Changing an antibody against a ribonuclease P protein

The target is the protein component of ribonuclease P from Prevotellaceae.

Target sequence: MFPLRVVYLLTDQPDGDLQHVVPVKMMVSVSKRHFKRAVKRNRVKRQVREAYRQNKEIVVSSMADSPNRQLLLGFIWMSDELHDTDTVERSMQVLLKRVADKL

Starting antibody Fv, numbered sequentially along each chain: VH: DVQLVESGGGLVQPGGSRKLSCAASGFDFLIYILHWVRQAPEKGLEWVAYIIAIANLKYYADTVKGRFTISRDNPKNTLFLQMTSLRSEDTAMYYCARGYFDSLDSPKGMDVWGAGTTVTVSS VL: DIQLTQSPASLAVSLGQRVTISCRASESLYRGGFDYLQWYQQKPGQPPKLLIYAASNLESGVPARFSGSGSGTDFSLNIHPVEEDDIAMYFCQQYRKVPLTFGGGTKLEIK

Backbone model:
């Protein structure tokens, strides 16, 4: 979902880790190809992380059926331009719903 | 161009140690899964380990667990395999390979492989 | 662990013939709409080269005479027509779960 693409992986939780780990971890990739200045890349990363934080329950709730697994998410920025927060949030919601459907 | 170049192989005595490097270029190192795979002379392929950057997760084949450590240096775009307590059974060509996370469209595993570096464990 | 059994272990065929290589998994490789099986070609002195991903998808730059089929636990690599350039080892590999595992390989020779 433009301007984001998602990749994911279900993994087993690490051996010997008896503590409850977070069921979902995420990262954001913003290529220098899109923005040469680190300030713009960091702004996009913050925007994407905030959109995830506000919508993460979509996938976290789906992980209740997989108590021994962890979901790893990668969000990849696809645009040469900045986008407003509403656009990024709508993209995040769509992508998280699609990932949840594959769990 | 996407490339993976292994180095650090050579002859080592049993019980010795060796650190392999894999220099990656032409892609965003962070958004892939990076693997080591080995092949003993005139034998099949054996997966050794992979590393997942998102969760700092490392997985090992049982044959190397406790003896080998996979790691990475993100600024240098470099993957490592630290090998210790080497045995004659560890003699092999060691490949690094790029693999993928799942995607909503079509999942792909390891697609790009390096040319390999040979480790020989012999008296 | 998921075991992959390839057959045959080796074969020799004439140019232009059809080759079918079988790979059987000890448990299903299907998850979330896909079969997590790949096929590789390895020529002497070279690293493995990806031919087929997700059981049946041809990798870019691979000739159309290669194809993959099957689902679940039973998979096949087909080569038709066989050419001299196809002399190699062929491996299947599952990537549904850790540890990742390979089939034992199939050696293809030309008579």
């Amino acid at each position: 979902m433009f301007p984001l693409r998602v990749v994911y992986l279900l993994t087993d939780q690490p051996d010997g880790d008896l503590q409850h780990v977070v069921p979902v971890k995420m990262m954001v990739s913003v290529s220098k190809r899109h923005f040469k200045r680190a300030v713009k890349r960091n702004r996009v990363k913050r925007q994407v992380r905030e959109a995830y934080r506000q919508n993460k329950e979509i996938v976290v709730s789906s992980m209740a059926d997989s108590p021994n697994r962890q979901l790893l998410l990668g969000f990849i920025w696809m645009s040469d331009e900045l986008h407003d927060t509403d656009t990024v949030e709508r993209s995040m919601q769509v992508l998280l719903k699609r990932v949840a459907d594959k769990l | 161009d996407v490339q993976l170049v292994e180095s650090g192989g050579g002859l080592v005595q049993p019980g010795g140690s060796r650190k392999l490097s894999c220099a990656a270029s032409g892609f965003d190192f962070l958004i892939y899964i990076l693997h080591w795979v080995r092949q003993a002379p005139e034998k099949g392929l054996e997966w050794v380990a992979y590393i997942i950057a998102i969760a700092n997760l490392k997985y090992y084949a049982d044959t190397v667990k406790g003896r080998f450590t996979i790691s990475r240096d993100n600024p240098k775009n470099t993957l490592f395999l630290q090998m210790t307590s080497l045995r004659s059974e560890d003699t092999a060509m060691y490949y690094c390979a790029r693999g993928y996370f799942d995607s909503l469209d079509s999942p792909k595993g390891m697609d790009v492989w390096g040319a390999g570096t040979t480790v020989t464990v012999s008296s | 662990d998921i075991q992959l059994t390839q057959s045959p272990a080796s074969l020799a065929v004439s140019l232009g013939q059809r080759v079918t290589i079988s790979c059987r998994a000890s448990e299903s490789l299907y998850r979330g709409g896909f079969d997590y099986l790949q096929w590789y070609q390895q020529k002497p002195g070279q690293p493995p080269k990806l031919l087929i991903y997700a059981a049946s998808n041809l990798e870019s730059g691979v000739p159309a005479r290669f194809s993959g089929s099957g689902s679940g636990t039973d998979f096949s690599l087909n080569i038709h027509p066989v050419e001299e350039d196809d002399i190699a080892m062929y491996f299947c590999q599952q990537y549904r779960k850790v540890p990742l595992t390979f089939g034992g390989g199939t050696k293809l020779e030309i008579k």

All structures and binding outcomes here are computed predictions, not measurements.

The first variant changes VH Tyr59 to Trp and VH Asp102 to Ile. Tyr59 grazes target Thr11 and Asp12, while Asp102 lies against target Tyr8, their backbones hydrogen bonded. Is this a gain, a loss or neutral for binding? A predicted loss. The complex cannot be modelled reliably, so the cause is unclear, and the starting design remains the current lead.

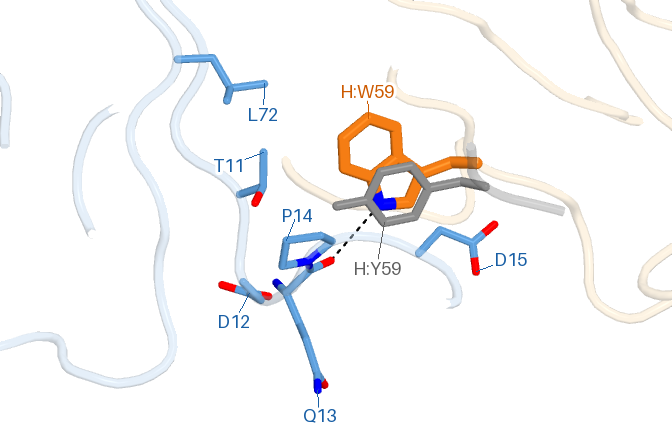
VH Tyr59 to Trp near target Thr11 to Asp15 and Leu72, with the old side chain gray, the new one orange and target residues blue. Dashes in these pictures mark polar contacts in a single prediction; the text counts only contacts that most of the models share.

VH Leu30, which has no consistent contact with the target, changes to Glu. Is affinity likely to rise or fall? Probably neither. Glu only brushes target Met27, apparently too little to matter, and is not kept.

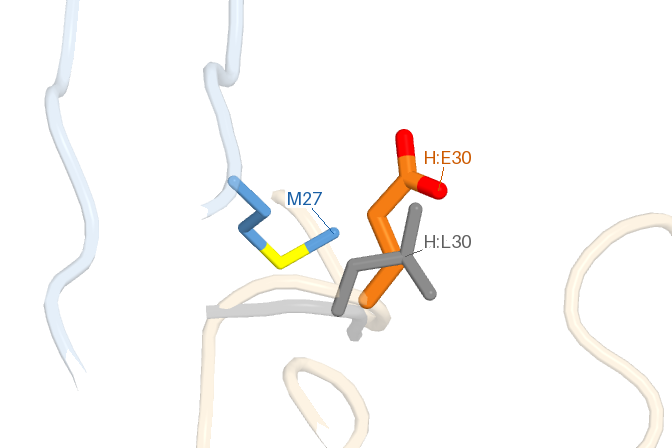
VH Leu30 to Glu, with target Met27.

Next come VH Tyr32 to Phe and VL Val98 to Thr, both at positions without lasting target contact. Should the pair enhance or reduce affinity? It is expected to enhance it, and this variant becomes the current lead. Neither new residue makes a lasting contact here, so the contacts do not explain the gain or say which change supplies it.

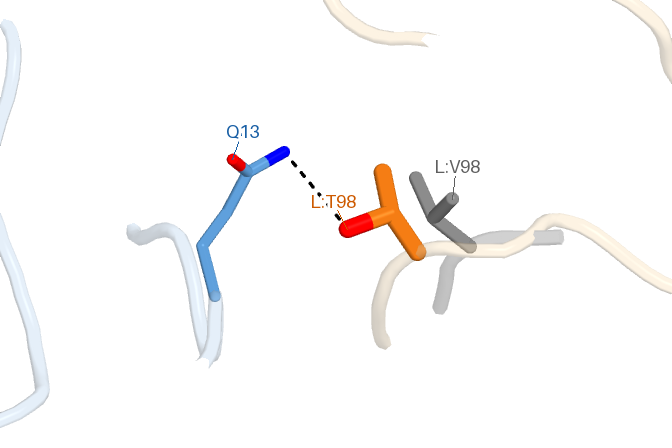
VL Val98 to Thr, with target Gln13.

VH Tyr59, now resting against target Thr11, changes to Thr. Would skipping this variant mean missing a better binder? No, it is predicted to bind about the same. The shorter side chain loses the contact, suggesting that the ring adds little. Tyr stays.

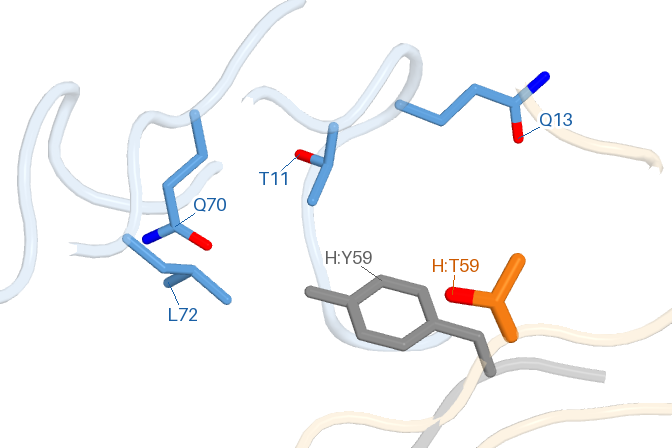
VH Tyr59 to Thr, with target Thr11, Gln13, Gln70 and Leu72.

VH Asp102, which sits against target Tyr8 and shares a backbone hydrogen bond with it, changes to Val. Does binding tighten or loosen? It loosens in the prediction, so Asp stays. Val preserves both interactions, and elsewhere VH Asp28 gains a hydrogen bond to target Ser29 and VH Leu104 reaches target Tyr8. The contacts do not explain the loss, though this position may prefer a polar side chain.

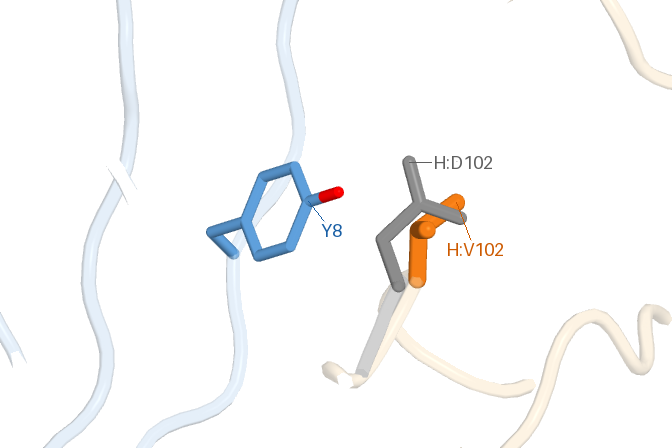
VH Asp102 to Val, with target Tyr8.

VL Arg31, which lies against target Leu10, changes to Pro, while VL Lys97, with no regular target contact, changes to Gly. Gain, loss or neutral? A large predicted loss, and both are discarded. No trustworthy model of the complex emerges. Proline restricts a backbone and glycine frees it, so either might disturb its loop.

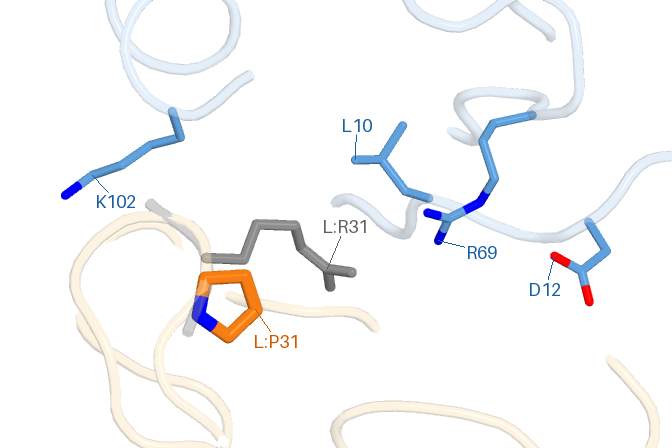
VL Arg31 to Pro, with target Leu10, Asp12, Arg69 and Lys102.

VH Tyr59, still against target Thr11, changes to Gln. Is this variant likely to gain or lose affinity? Affinity probably holds, and the current lead stands. Like Thr, Gln makes no persistent contact, again suggesting that the ring is dispensable.

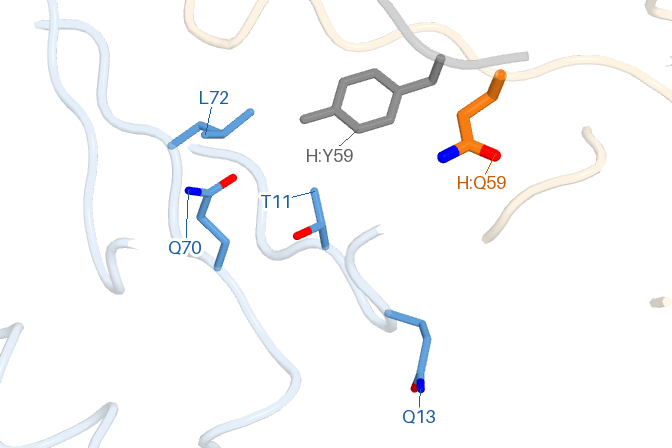
VH Tyr59 to Gln, with target Thr11, Gln13, Gln70 and Leu72.

VH Ser103, in light contact with target Tyr8, changes to Thr. Is that expected to raise or lower affinity? To raise it, and Thr joins the current lead. It skims a longer stretch of the target, from Arg5 to Tyr8. Threonine keeps the hydroxyl, adds a methyl and favors an extended backbone, which may help the loop lie along this strand.

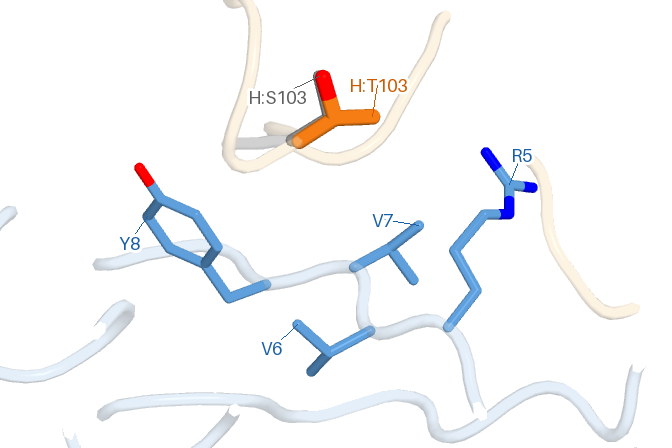
VH Ser103 to Thr, with target Arg5, Val6, Val7 and Tyr8.

The next variant combines VH Tyr59 to Trp with VH Asp102 to Tyr. Here Tyr59 hydrogen bonds to target Thr11 and touches both it and Pro14, while Asp102 pairs with target Tyr8. Would leaving it out cost a better binder? No, predicted binding declines, and neither change is kept. Trp still touches Thr11 and Pro14, but its hydrogen bond goes to the backbone of target Asp12. Tyr102 keeps the pairing and reaches target Leu9, and VH Phe101 meets target Leu72. Losing the small polar residue at 102 could be responsible, but Trp cannot be ruled out.

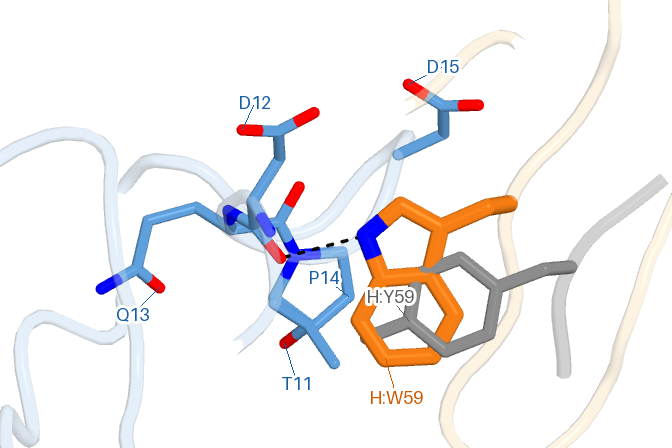
VH Tyr59 to Trp, with target Thr11, Asp12, Gln13, Pro14 and Asp15.

VH Pro107, which makes no sustained contact with the target, changes to Val. Is binding tightened or loosened? Tightened, according to the prediction, and this becomes the current lead. Val also stays off the target, so contacts offer no explanation. Removing the proline may let CDR-H3, the third VH binding loop, settle more comfortably.

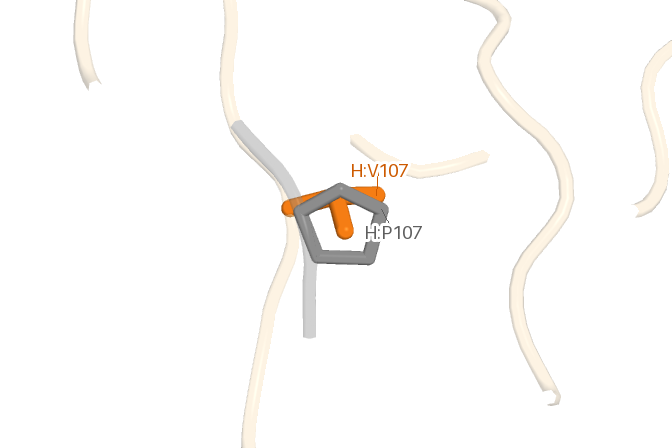
VH Pro107 to Val, with no target residue close enough to be drawn.

VL Gly32, whose backbone hydrogen bonds to target Lys102, changes to Trp. Would you call this a gain, a loss or neutral? A large loss is predicted, so Gly stays. Trp touches target Tyr8, Leu10, Lys102 and Leu103 and bonds to the Lys102 backbone. The backbones of VH Thr103 and Leu104 gain hydrogen bonds to target Tyr8 and Lys102 respectively, while VH Lys65 loses a salt bridge with target Asp15. The added contacts may come at the price of straining a loop that needs glycine's small size or backbone freedom.

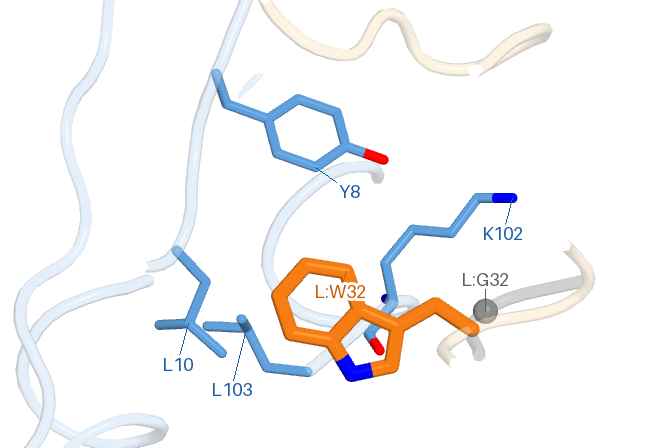
VL Gly32 to Trp, with target Tyr8, Leu10, Lys102 and Leu103.

VH Leu104, nestled against target Val6, Arg98 and Val99, changes to Gly, and VL Gly32, bonded to target Lys102, changes to Pro. Is affinity likely to go up or down? Likely far down, and the current lead is unchanged. Gly104 only grazes target Tyr8 and Lys102, and Pro32 brushes target Asp101 to Leu103 without the hydrogen bond. VL Arg31 gains a bond to the target Leu10 backbone, but VH Ile54 leaves target Lys25 and Leu73, and VH Tyr59 loses its bond to target Thr11. Stripping away a hydrophobic anchor and stiffening the VL loop could each hurt, and this variant cannot separate them.

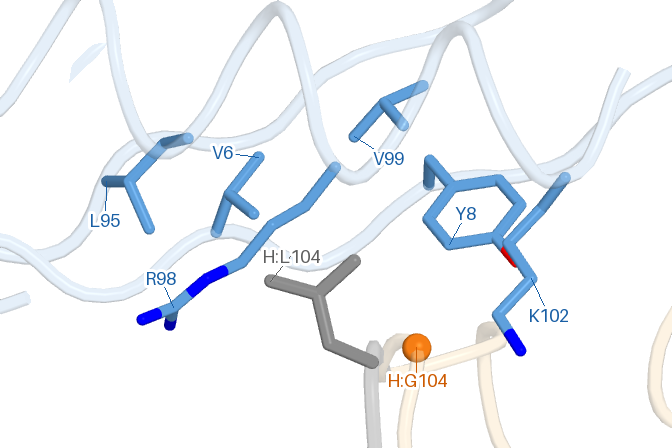
VH Leu104 to Gly, with target Val6, Tyr8, Leu95, Arg98, Val99 and Lys102.

VH Ile52, which contacts target Leu72, changes to Val, and VL Arg96, close to the similarly positive target Arg69, changes to Lys. Should this enhance or reduce affinity? Enhancement is expected, and both enter the current lead. Val lightly touches target Leu9 and Leu72, and Lys grazes target Leu10. VH Tyr50 now lies against target Leu9 and hydrogen bonds to Thr11, and VH Ala53 meets target Met27. Meanwhile VH Ala55 leaves target Lys25 and VH Tyr59 loses its Thr11 bond. The smaller Val may let its neighbors settle closer, and Lys may ease charge repulsion, but neither can be credited alone.

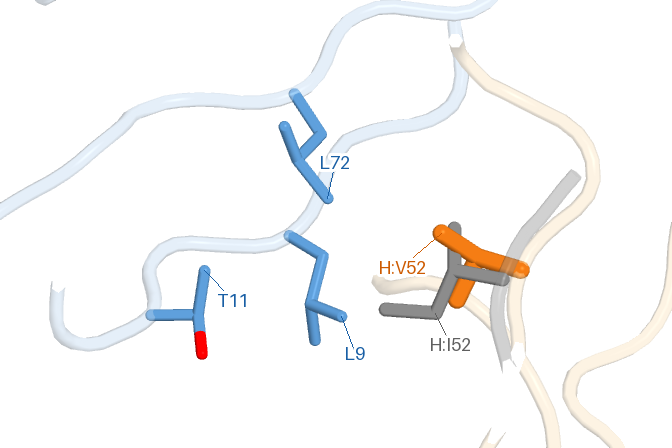
VH Ile52 to Val, with target Leu9, Thr11 and Leu72.

VH Asp102, still paired with target Tyr8, changes to Ile, this time by itself. Would passing over it mean missing a better binder? No, binding is predicted to weaken, and Asp stays. Ile keeps the Tyr8 interactions and adds target Leu9, while VH Ala53 loses target Met27. As with Val, a hydrophobic side chain seems a poor fit even with the backbone bond intact.

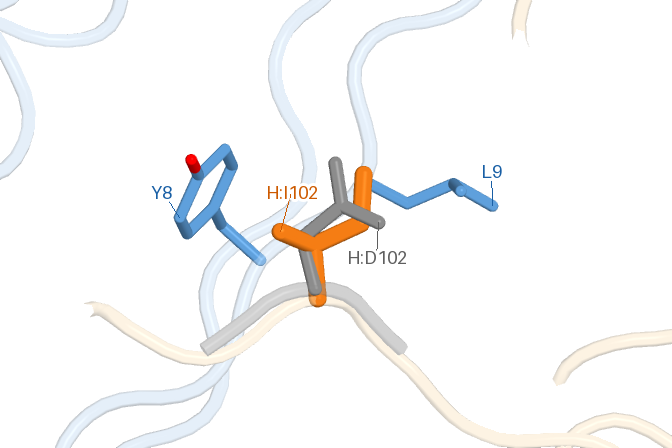
VH Asp102 to Ile, with target Tyr8 and Leu9.

VH Tyr59, now touching target Thr11 and hydrogen bonded to Gln70, changes to Lys. Tighter or looser? Seemingly neither in the prediction, so Tyr remains. Lys bonds to the backbones of target Asp12 and Gln13, and VH Leu57 picks up target Thr11. One set of contacts appears to stand in for another.

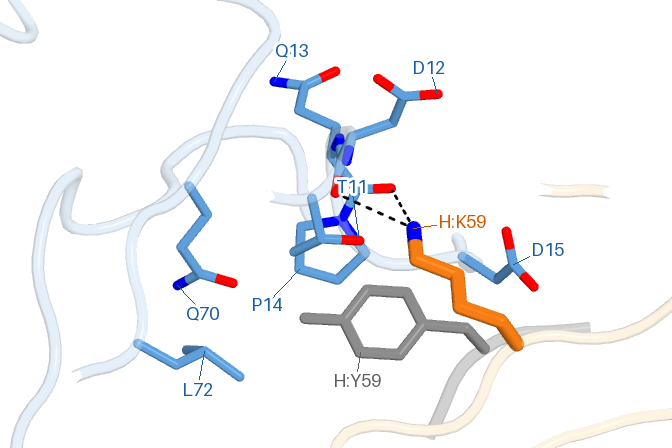
VH Tyr59 to Lys, with target Thr11 to Asp15, Gln70 and Leu72.

VL Phe34, at the fringe of target Lys102, changes to Asn. Is this a gain, a loss or neutral? Neutral, as computed, and Phe stays. Asn makes the same faint contact, so the aromatic ring probably contributes little to the interface.

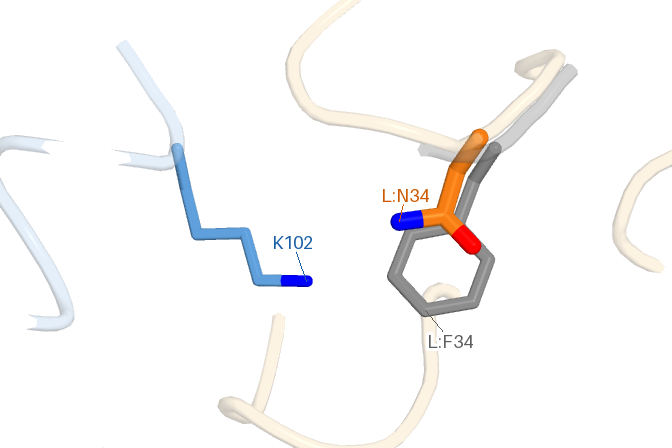
VL Phe34 to Asn, with target Lys102.

VH Asp102, against target Tyr8 with their backbones bonded, changes to Asn. Is affinity likely to be gained or lost? It probably holds, and the current lead stands. Asn keeps both interactions, although VL Gly32 loses its bond to target Lys102. Set beside Val and Ile, this suggests that a small polar side chain matters more than the negative charge.

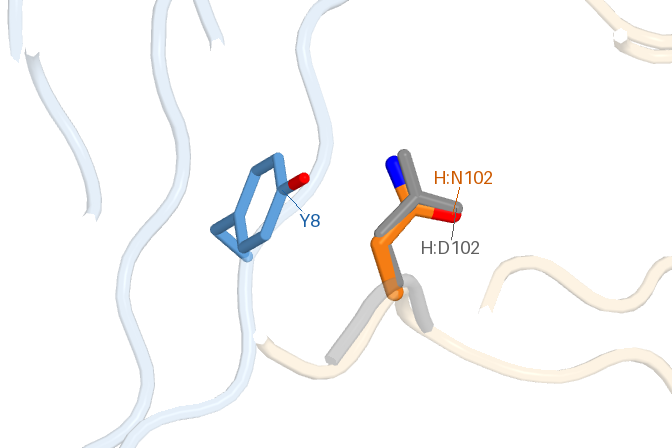
VH Asp102 to Asn, with target Tyr8.

The best design overall carries VH Tyr32 to Phe, Ile52 to Val, Ser103 to Thr and Pro107 to Val, plus VL Arg96 to Lys and Val98 to Thr. It is predicted to bind far better than the start, with a confidently modelled interface in which VL Thr98 now hydrogen bonds to target Asp12.

Final sequence: VH: DVQLVESGGGLVQPGGSRKLSCAASGFDFLIFILHWVRQAPEKGLEWVAYIVAIANLKYYADTVKGRFTISRDNPKNTLFLQMTSLRSEDTAMYYCARGYFDTLDSVKGMDVWGAGTTVTVSS VL: DIQLTQSPASLAVSLGQRVTISCRASESLYRGGFDYLQWYQQKPGQPPKLLIYAASNLESGVPARFSGSGSGTDFSLNIHPVEEDDIAMYFCQQYKKTPLTFGGGTKLEIK

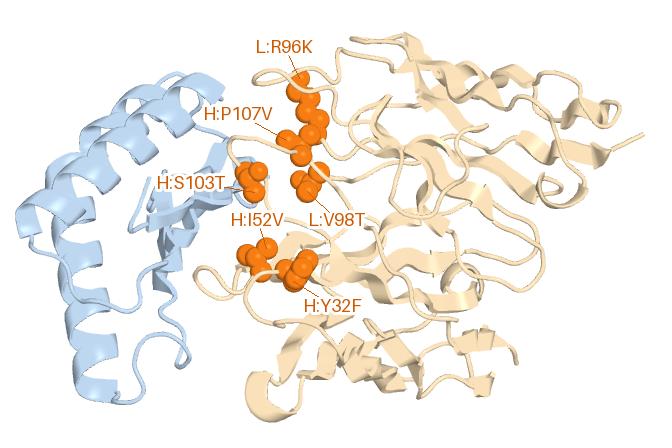
The whole final complex, with the target pale blue, the binder pale orange and side chains that differ from the start as orange spheres.

For this target, the predictions favor a binder that follows the strand from Val6 to Asp12. VH position 102 pairs with the target Tyr8 backbone and does best with a small polar residue, Asp or Asn, followed by Thr at 103. Nonpolar surfaces carry much of the rest, although most were not probed individually. VH Phe101 covers target Val7 to Leu9, VH Ile33 and Tyr50 meet Leu9, and VH Ala53, Ile54 and Leu57 cover the patch formed by target Lys25 to Met27, Leu72 and Leu73. VH Leu104 bridges target Val6 and the helix at Arg98 and Val99.

On the VL side, the predictions favor keeping Gly32 beside target Lys102 and Arg31 against target Leu10. VH positions 30 and 59 and VL position 34 accept the polar replacements tried, without benefit. The predictions weigh against hydrophobic residues at VH 102 and bulk at VL 32, and, less certainly because those changes came in pairs, against proline at VL 31 or 32 and glycine at VH 104 or VL 97. Extra contacts alone are a poor guide, since the predicted gains here come from modest changes, several at positions that hardly meet the target.